# Swaps in a minibinder against a Paenibacillus response regulator receiver

The target was a response regulator receiver from Paenibacillus, a type of domain used in bacterial two-component signalling. Its binding site comprised one helix, the loops on either side and a neighbouring strand.

Target sequence: MNSLALIDDDPILLSVLEEIFGLRGLQVTAYGSPLKALEELPEARPDAVLSDCIMPHIDGFELCRKLRGSPGFTRTPIFLMSAKHSISELSKAMMSGADEYVIKPFSPDDMMKKLAETYEKKNNPVRIKPGGR

Starting binder, 89 residues: MTKEEALEKLEEMQEVIENADSHLEGVKNGAPLDPEAIKELEFAISEVEKTIEAIKEQAKKGNLKEDEMKKVLEFLYDKKKEYEEVLAQ

This is the structural model for those sequences.
């Protein structure tokens, strides 16, 4: 896992996270707009997506649903992050097709580990083989 | 029960949980476990249990995906345990 798309409408947090993950060896593309992210992600084809839940225009749940409906994003790790631990947001995240719902603040090292593990898990060819037929 | 109906129920559960959490935090900060706090915590446990059972039943029927609901169920079980522990002292 080498590339990460990062979506958050908070420009300070976006800049901080872009630097933190970049220093840890990821190619980070930061999007302050979920609409711009939707326009560019089909071509960018990142190895993983990390998005905020609550954003103007379209929220992270809608973004995740749209990406899951796109060719090439069915196996892409999509993590949604939030400032609140709420049953409503957790439920929306899981039902939108996200792989994880993460509470801010988080450990960048733990986040990278989870993203990499999810990437490997979803792209493991042994898991694709059906039993029997 | 559809995904939309499940989400509506979980949004209603949010308010129940917030009320119970407010009482829980008060007790942790030294407030007495008075009859009103006991009543609200017991109500929250009952509603959480009903919600857990409803989710499990719909997942068994195939109306909800078990993998999507796993973390939701864990959240609900954790809340029930937290409220029960305060009531048990």
């Amino acid at each position: 896992m080498n590339s990460l798309a990062l979506i958050d409408d908070d420009p300070i947090l976006l800049s901080v996270l872009e630097e933190i993950f970049g220093l840890r060896g990821l190619q980070v593309t930061a999007y302050g707009s979920p609409l711009k992210a939707l326009e560019e992600l089909p071509e960018a084809r990142p190895d993983a997506v990390l998005s905020d839940c609550i954003m103007p225009h379209i929220d992270g749940f809608e973004l995740c649903r749209k990406l899951r409906g796109s060719p090439g994003f069915t196996r892409t790790p999509i993590f949604l992050m939030s400032a609140k631990h709420s049953i409503s947001e957790l439920s929306k995240a899981m039902m939108s097709g996200a792989d994880e719902y993460v509470i801010k603040p988080f450990s960048p090292d733990d986040m990278m580990k989870k993203l990499a593990e999810t990437y490997e898990k979803k792209n493991n060819p042994v898991r694709i083989k059906p039993g029997g037929r | 029960m559809t995904k939309e109906e499940a989400l509506e129920k979980l949004e209603e559960m949010q308010e129940v949980i917030e009320n119970a959490d407010s009482h829980l935090e008060g007790v942790k900060n030294g407030a007495p476990l008075d009859p009103e706090a006991i009543k609200e915590l017991e109500f929250a446990i009952s509603e959480v249990e009903k919600t857990i059972e409803a989710i499990k039943e719909q997942a068994k029927k195939g109306n909800l995906k078990e993998d999507e609901m796993k973390k939701v169920l864990e959240f609900l079980y954790d809340k029930k345990k937290e409220y029960e522990e305060v009531l048990a002292q």

All structures and binding outcomes described here were computed predictions, not measurements.

The target's helix presented hydrophobic Ile87, Leu90, Met94 and Met95 alongside polar Ser88, Ser91 and Lys92. His85 and Ser86 lay in the preceding loop, and Glu100 on the strand. The binder faced this surface with helices 1 and 3. Each variant was made from, and compared with, the best design so far, called the template.

## p.Met69His

The swap p.Met69His was predicted to weaken affinity for the target. Met69, on binder helix 3, had rested against target Met95, whereas the histidine variant could not be placed on the target with confidence. A rigid, polar ring plausibly suited Met95 less than a flexible hydrophobic chain, though no reliable structure showed this. Met69 stayed.

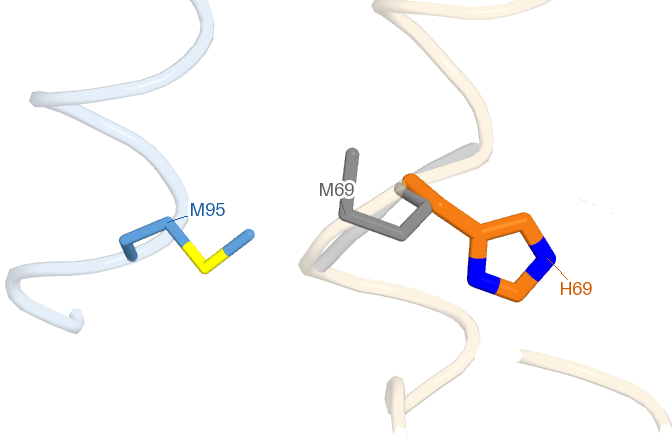
Close-up of p.Met69His beside target Met95, with the old side chain in gray, the new one in orange and the target in blue. The close-ups each come from a single predicted structure, whose polar contacts are dashed; the description keeps to bonds found in a majority of the models.

## p.Lys71Glu

Per the model, p.Lys71Glu probably lowered affinity by a wide margin. Lys71, on binder helix 3, had lain against target Met94 and formed a salt bridge with target Glu100. The variant's binding arrangement was uncertain, but reversing the charge presumably turned that attraction into repulsion. The template was unchanged.

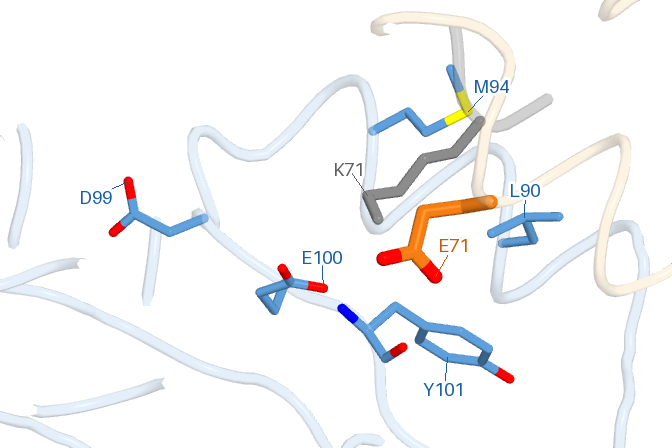
The p.Lys71Glu swap with target Leu90, Met94, Asp99, Glu100 and Tyr101.

## p.Gln14Asp

Modelling of p.Gln14Asp against the target placed it above the template. Gln14, on binder helix 1, had touched target Ser86 and Ile87 and hydrogen-bonded to the backbone of Ile87 and Ser88. Aspartate kept those backbone bonds and added bonds to the side chains of Ser86 and Ser88.

The first turn of a helix exposes backbone NH groups that suit a short, negatively charged side chain, which may explain the gain. It came even though binder Leu7 lost contact with target Ser91 and Lys92, and binder Leu10 with Ser91. Asp14 was carried forward.

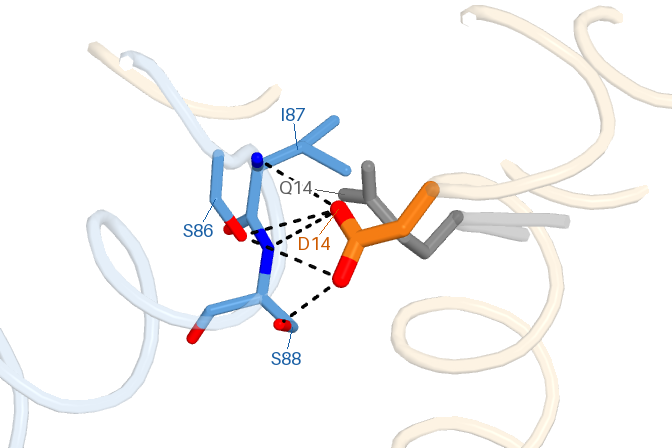
The p.Gln14Asp swap with target Ser86, Ile87 and Ser88.

## p.Glu68Gly

Compared with the template, p.Glu68Gly gave much weaker predicted binding. Glu68, on binder helix 3, had leaned on target Met94. Glycine hardly reached that residue, and binder Met69 also lost its contact with target Met95. Removing the side chain likely cost packing surface, and glycine's flexibility may have loosened the helix. Glu68 was retained.

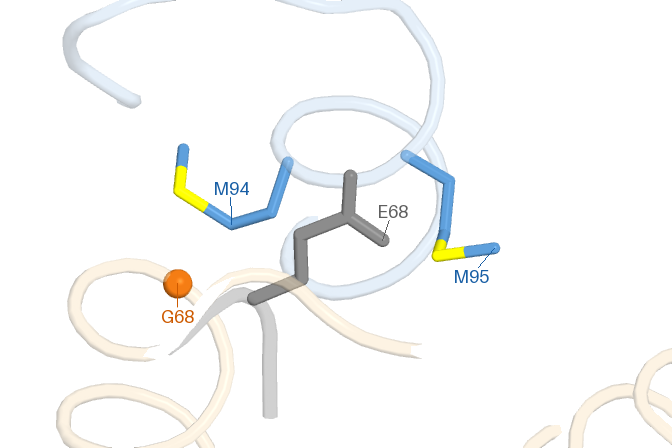
The p.Glu68Gly swap with target Met94 and Met95.

## p.Leu24Ala

With p.Leu24Ala applied to the binder, binding was expected to stay about flat. Position 24, on binder helix 1, made no lasting contact with the target as either leucine or alanine, so the smaller side chain apparently took nothing from the interface. The template stayed as it was.

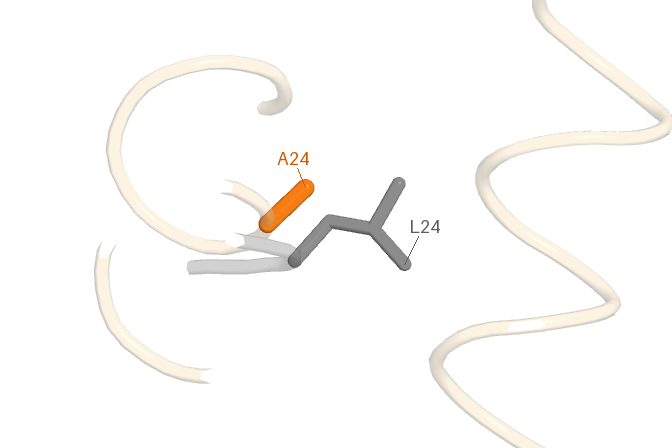
The p.Leu24Ala swap, with no target residue near enough to draw.

## p.Leu10Ile/p.Leu24Ala

Once p.Leu10Ile/p.Leu24Ala was introduced, binding was expected to increase relative to the template. Both positions lay on binder helix 1. Residue 10 sat against target Ile87 before and after, while residue 24 remained outside the interface.

Since p.Leu24Ala alone had made little difference, the gain probably came from Ile10. Isoleucine branches closer to the backbone than leucine and may have fitted Ile87 more snugly, although the unchanged contacts did not settle this. Both swaps entered the template.

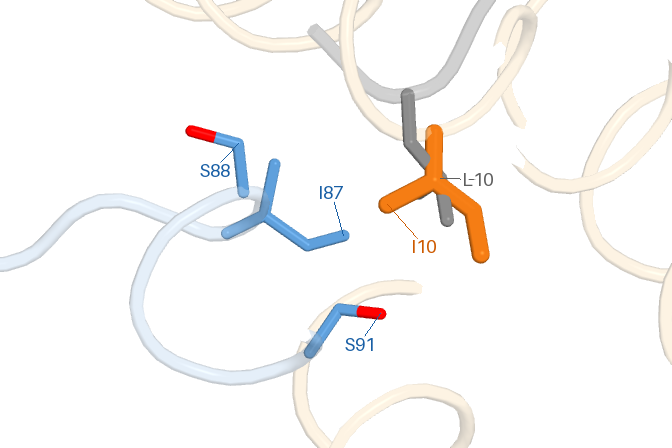
The p.Leu10Ile swap with target Ile87, Ser88 and Ser91.

## p.Lys71Glu on the updated template

In this background, p.Lys71Glu weakened predicted affinity for the target. Binder Lys71 had again touched target Met94 and paired with target Glu100. Glutamate lost both interactions and put its negative charge near Glu100, supporting repulsion as an explanation. A new contact between binder Leu64 and target Met95 did not compensate, and Lys71 was kept.

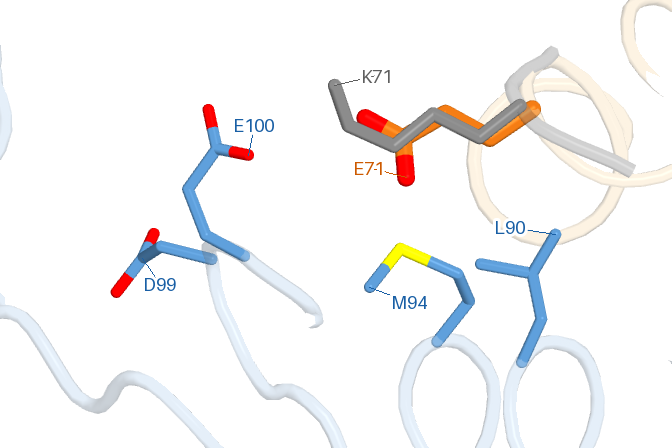
The p.Lys71Glu swap with target Leu90, Met94, Asp99 and Glu100.

## p.Leu64Met/p.Glu68Arg

According to the model, p.Leu64Met/p.Glu68Arg probably lowered affinity. Leu64, in a binder loop, had grazed target Met95, and methionine there found no consistent partner. Binder Glu68 had by now settled against target Met94 and Met95, whereas arginine only skimmed them, along with Ser96 and Gly97. Looser packing over the methionines was a plausible cause, but neither swap was tested alone. Neither was adopted.

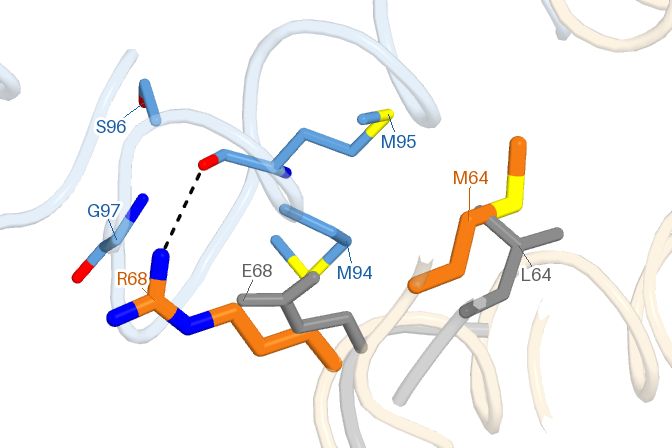
The p.Leu64Met/p.Glu68Arg swaps with target Met94, Met95, Ser96 and Gly97.

## p.Ala31Gly

The prediction for p.Ala31Gly placed it roughly level with the template. Residue 31 lay in a binder loop and had no stable contact with the target in either form. Loops often accommodate glycine more readily than helices do, which may explain the tolerance. Ala31 remained.

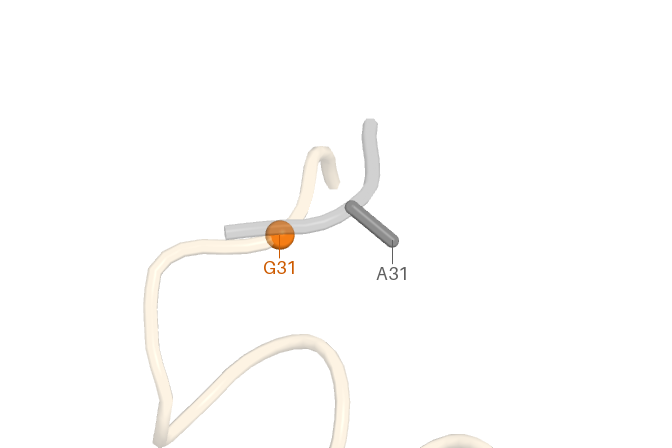
The p.Ala31Gly swap, with no target residue close enough to show.

## p.Glu11Pro/p.Asp14Glu

Against the template, p.Glu11Pro/p.Asp14Glu was far weaker in computed binding. On binder helix 1, Glu11 had rested on target Ser88, which proline only brushed. Glu14 kept the hydrogen bonds to target Ser86 and the backbone of Ile87 and Ser88, but lost the bond to the Ser88 side chain. Elsewhere, binder Ile10 gained contact with target Ser91, and binder Glu68 came away from target Met94.

Proline may have distorted the helix, and glutamate may have been too long, but this variant could not separate their effects. Both swaps were dropped.

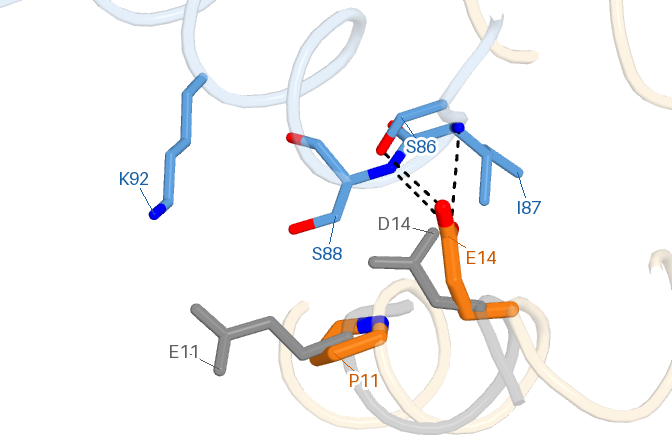
The p.Glu11Pro/p.Asp14Glu swaps with target Ser86, Ile87, Ser88 and Lys92.

## p.Lys3Asp

When p.Lys3Asp was applied, modelled binding went down. Lys3, early in binder helix 1, had made only glancing contact with target Met95, and aspartate made none that persisted. Binder Ile10 picked up a contact with target Ser91. These small shifts did not explain the decline. The template kept Lys3.

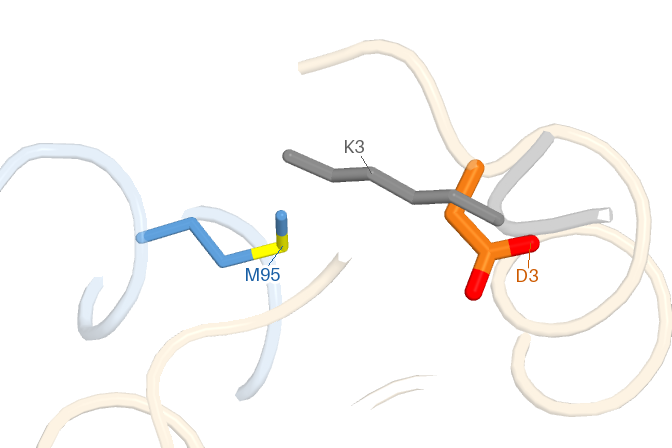
The p.Lys3Asp swap with target Met95.

## p.Asp14Glu

Once p.Asp14Glu was considered alone, binding was expected to decrease sharply relative to the template. Binder Glu14 still bonded to target Ser86 and the backbone of Ile87 and Ser88. However, it lost the hydrogen bond to the Ser88 side chain, and its packing shifted from Ser88 to Ser86.

With the charge unchanged, the extra methylene group probably misplaced the carboxylate. This swap could thus have accounted for the earlier loss alongside proline, whose own effect remained unknown. Asp14 stayed.

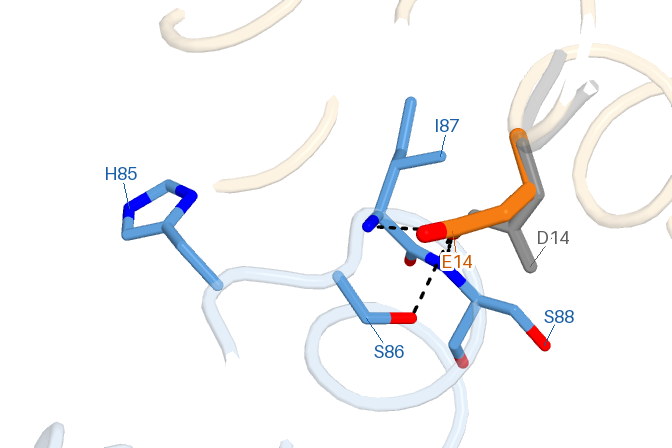
The p.Asp14Glu swap with target His85, Ser86, Ile87 and Ser88.

## p.Asp14Ser

The swap p.Asp14Ser greatly weakened predicted affinity. Of the interactions made by binder Asp14, serine preserved only the hydrogen bond to the backbone of target Ser88. Binder Glu68 also lost contact with target Met94. A small, neutral hydroxyl seemed unable to span the groups that aspartate had engaged. The swap was not kept.

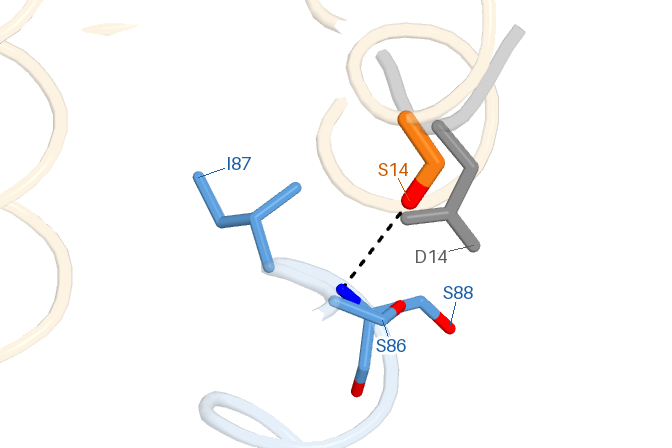
The p.Asp14Ser swap with target Ser86, Ile87 and Ser88.

## p.Leu41Ile/p.Leu64Phe

Per the model, p.Leu41Ile/p.Leu64Phe probably left affinity about the same. Residue 41, on binder helix 2, was outside the interface in both forms. At binder loop position 64, phenylalanine gave up leucine's faint contact with target Met95. Binder Glu68 no longer rested on target Met94, suggesting that this contact was not essential by itself. Neither swap was carried forward.

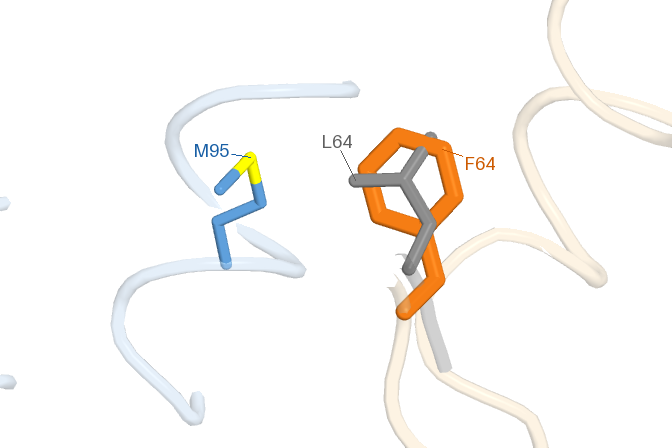
The p.Leu64Phe swap with target Met95.

## p.Ile10Thr

Modelling placed p.Ile10Thr far below the template. Binder Ile10 had sat against target Ile87, while threonine touched Ile87, Ser88 and Ser91. Binder Lys3 also gained packing with target Met95, and binder Leu7 with target Ser91 and Lys92.

The broader contact therefore gave no advantage. Threonine shares isoleucine's branching but is smaller and carries a hydroxyl, so it probably made a poorer partner for hydrophobic Ile87. Ile10 was retained.

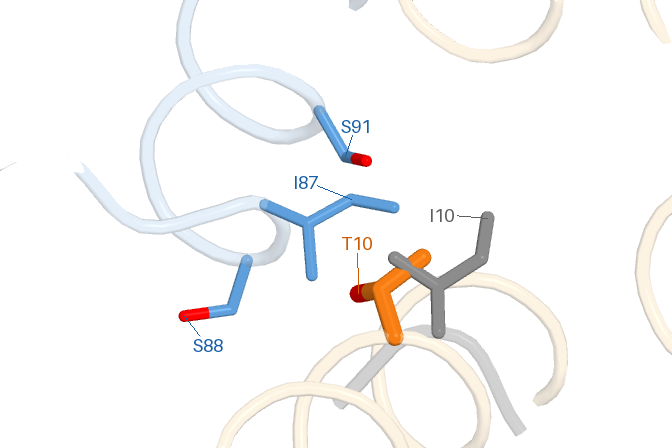
The p.Ile10Thr swap with target Ile87, Ser88 and Ser91.

## p.Phe75Tyr

Compared with the template, p.Phe75Tyr gave stronger predicted binding. Phe75, on binder helix 3, had nestled against target His85, Ile87 and Leu90. Tyrosine preserved that packing and added a hydrogen bond to His85, the likely source of the gain. Binder Asp14 lost its bond to target Ser86, which suggested that this bond was dispensable. Tyr75 joined the template.

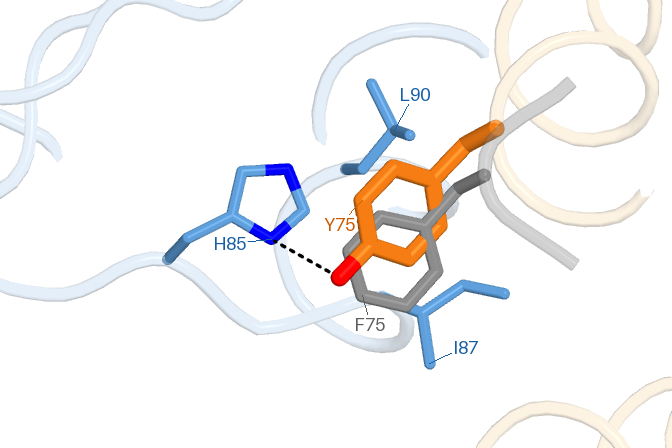
The p.Phe75Tyr swap with target His85, Ile87 and Leu90.

## The resulting design

The best design overall carried p.Leu10Ile/p.Gln14Asp/p.Leu24Ala/p.Phe75Tyr. Its predicted binding was far better than that of the starting binder, and its interface was modelled with confidence.

Final sequence: MTKEEALEKIEEMDEVIENADSHAEGVKNGAPLDPEAIKELEFAISEVEKTIEAIKEQAKKGNLKEDEMKKVLEYLYDKKKEYEEVLAQ

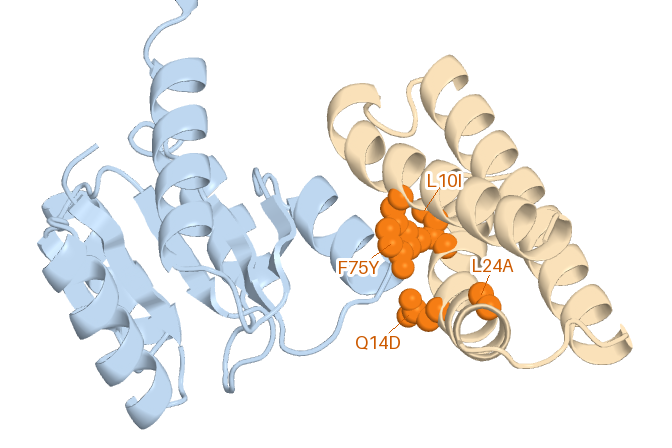
The whole final complex, with the target in pale blue, the binder in pale orange and the side chains that differ from the start as orange spheres.

## What the predictions favored

At the start of the target's helix, the predictions favored aspartate at binder position 14. It bonded to the backbone of target Ile87 and Ser88 and, unlike glutamine, glutamate or serine, to the Ser88 side chain too. Around target Ile87 they favored hydrophobic packing, with isoleucine at binder position 10 preferred to leucine and strongly preferred to threonine. Binder Ile17, Val72 and Leu76 completed that cluster but were never varied. At binder position 75, tyrosine combined aromatic packing with a hydrogen bond to target His85.

At the helix's other end, the predictions favored binder Glu68, Met69 and Lys71 covering target Met94 and Met95, with the lysine's positive charge meeting target Glu100. They argued against glycine at binder position 68, histidine at 69, glutamate at 71 and, for unclear reasons, aspartate at 3. Swaps outside the interface or at its edge, namely p.Leu24Ala, p.Ala31Gly and p.Leu41Ile/p.Leu64Phe, made little predicted difference.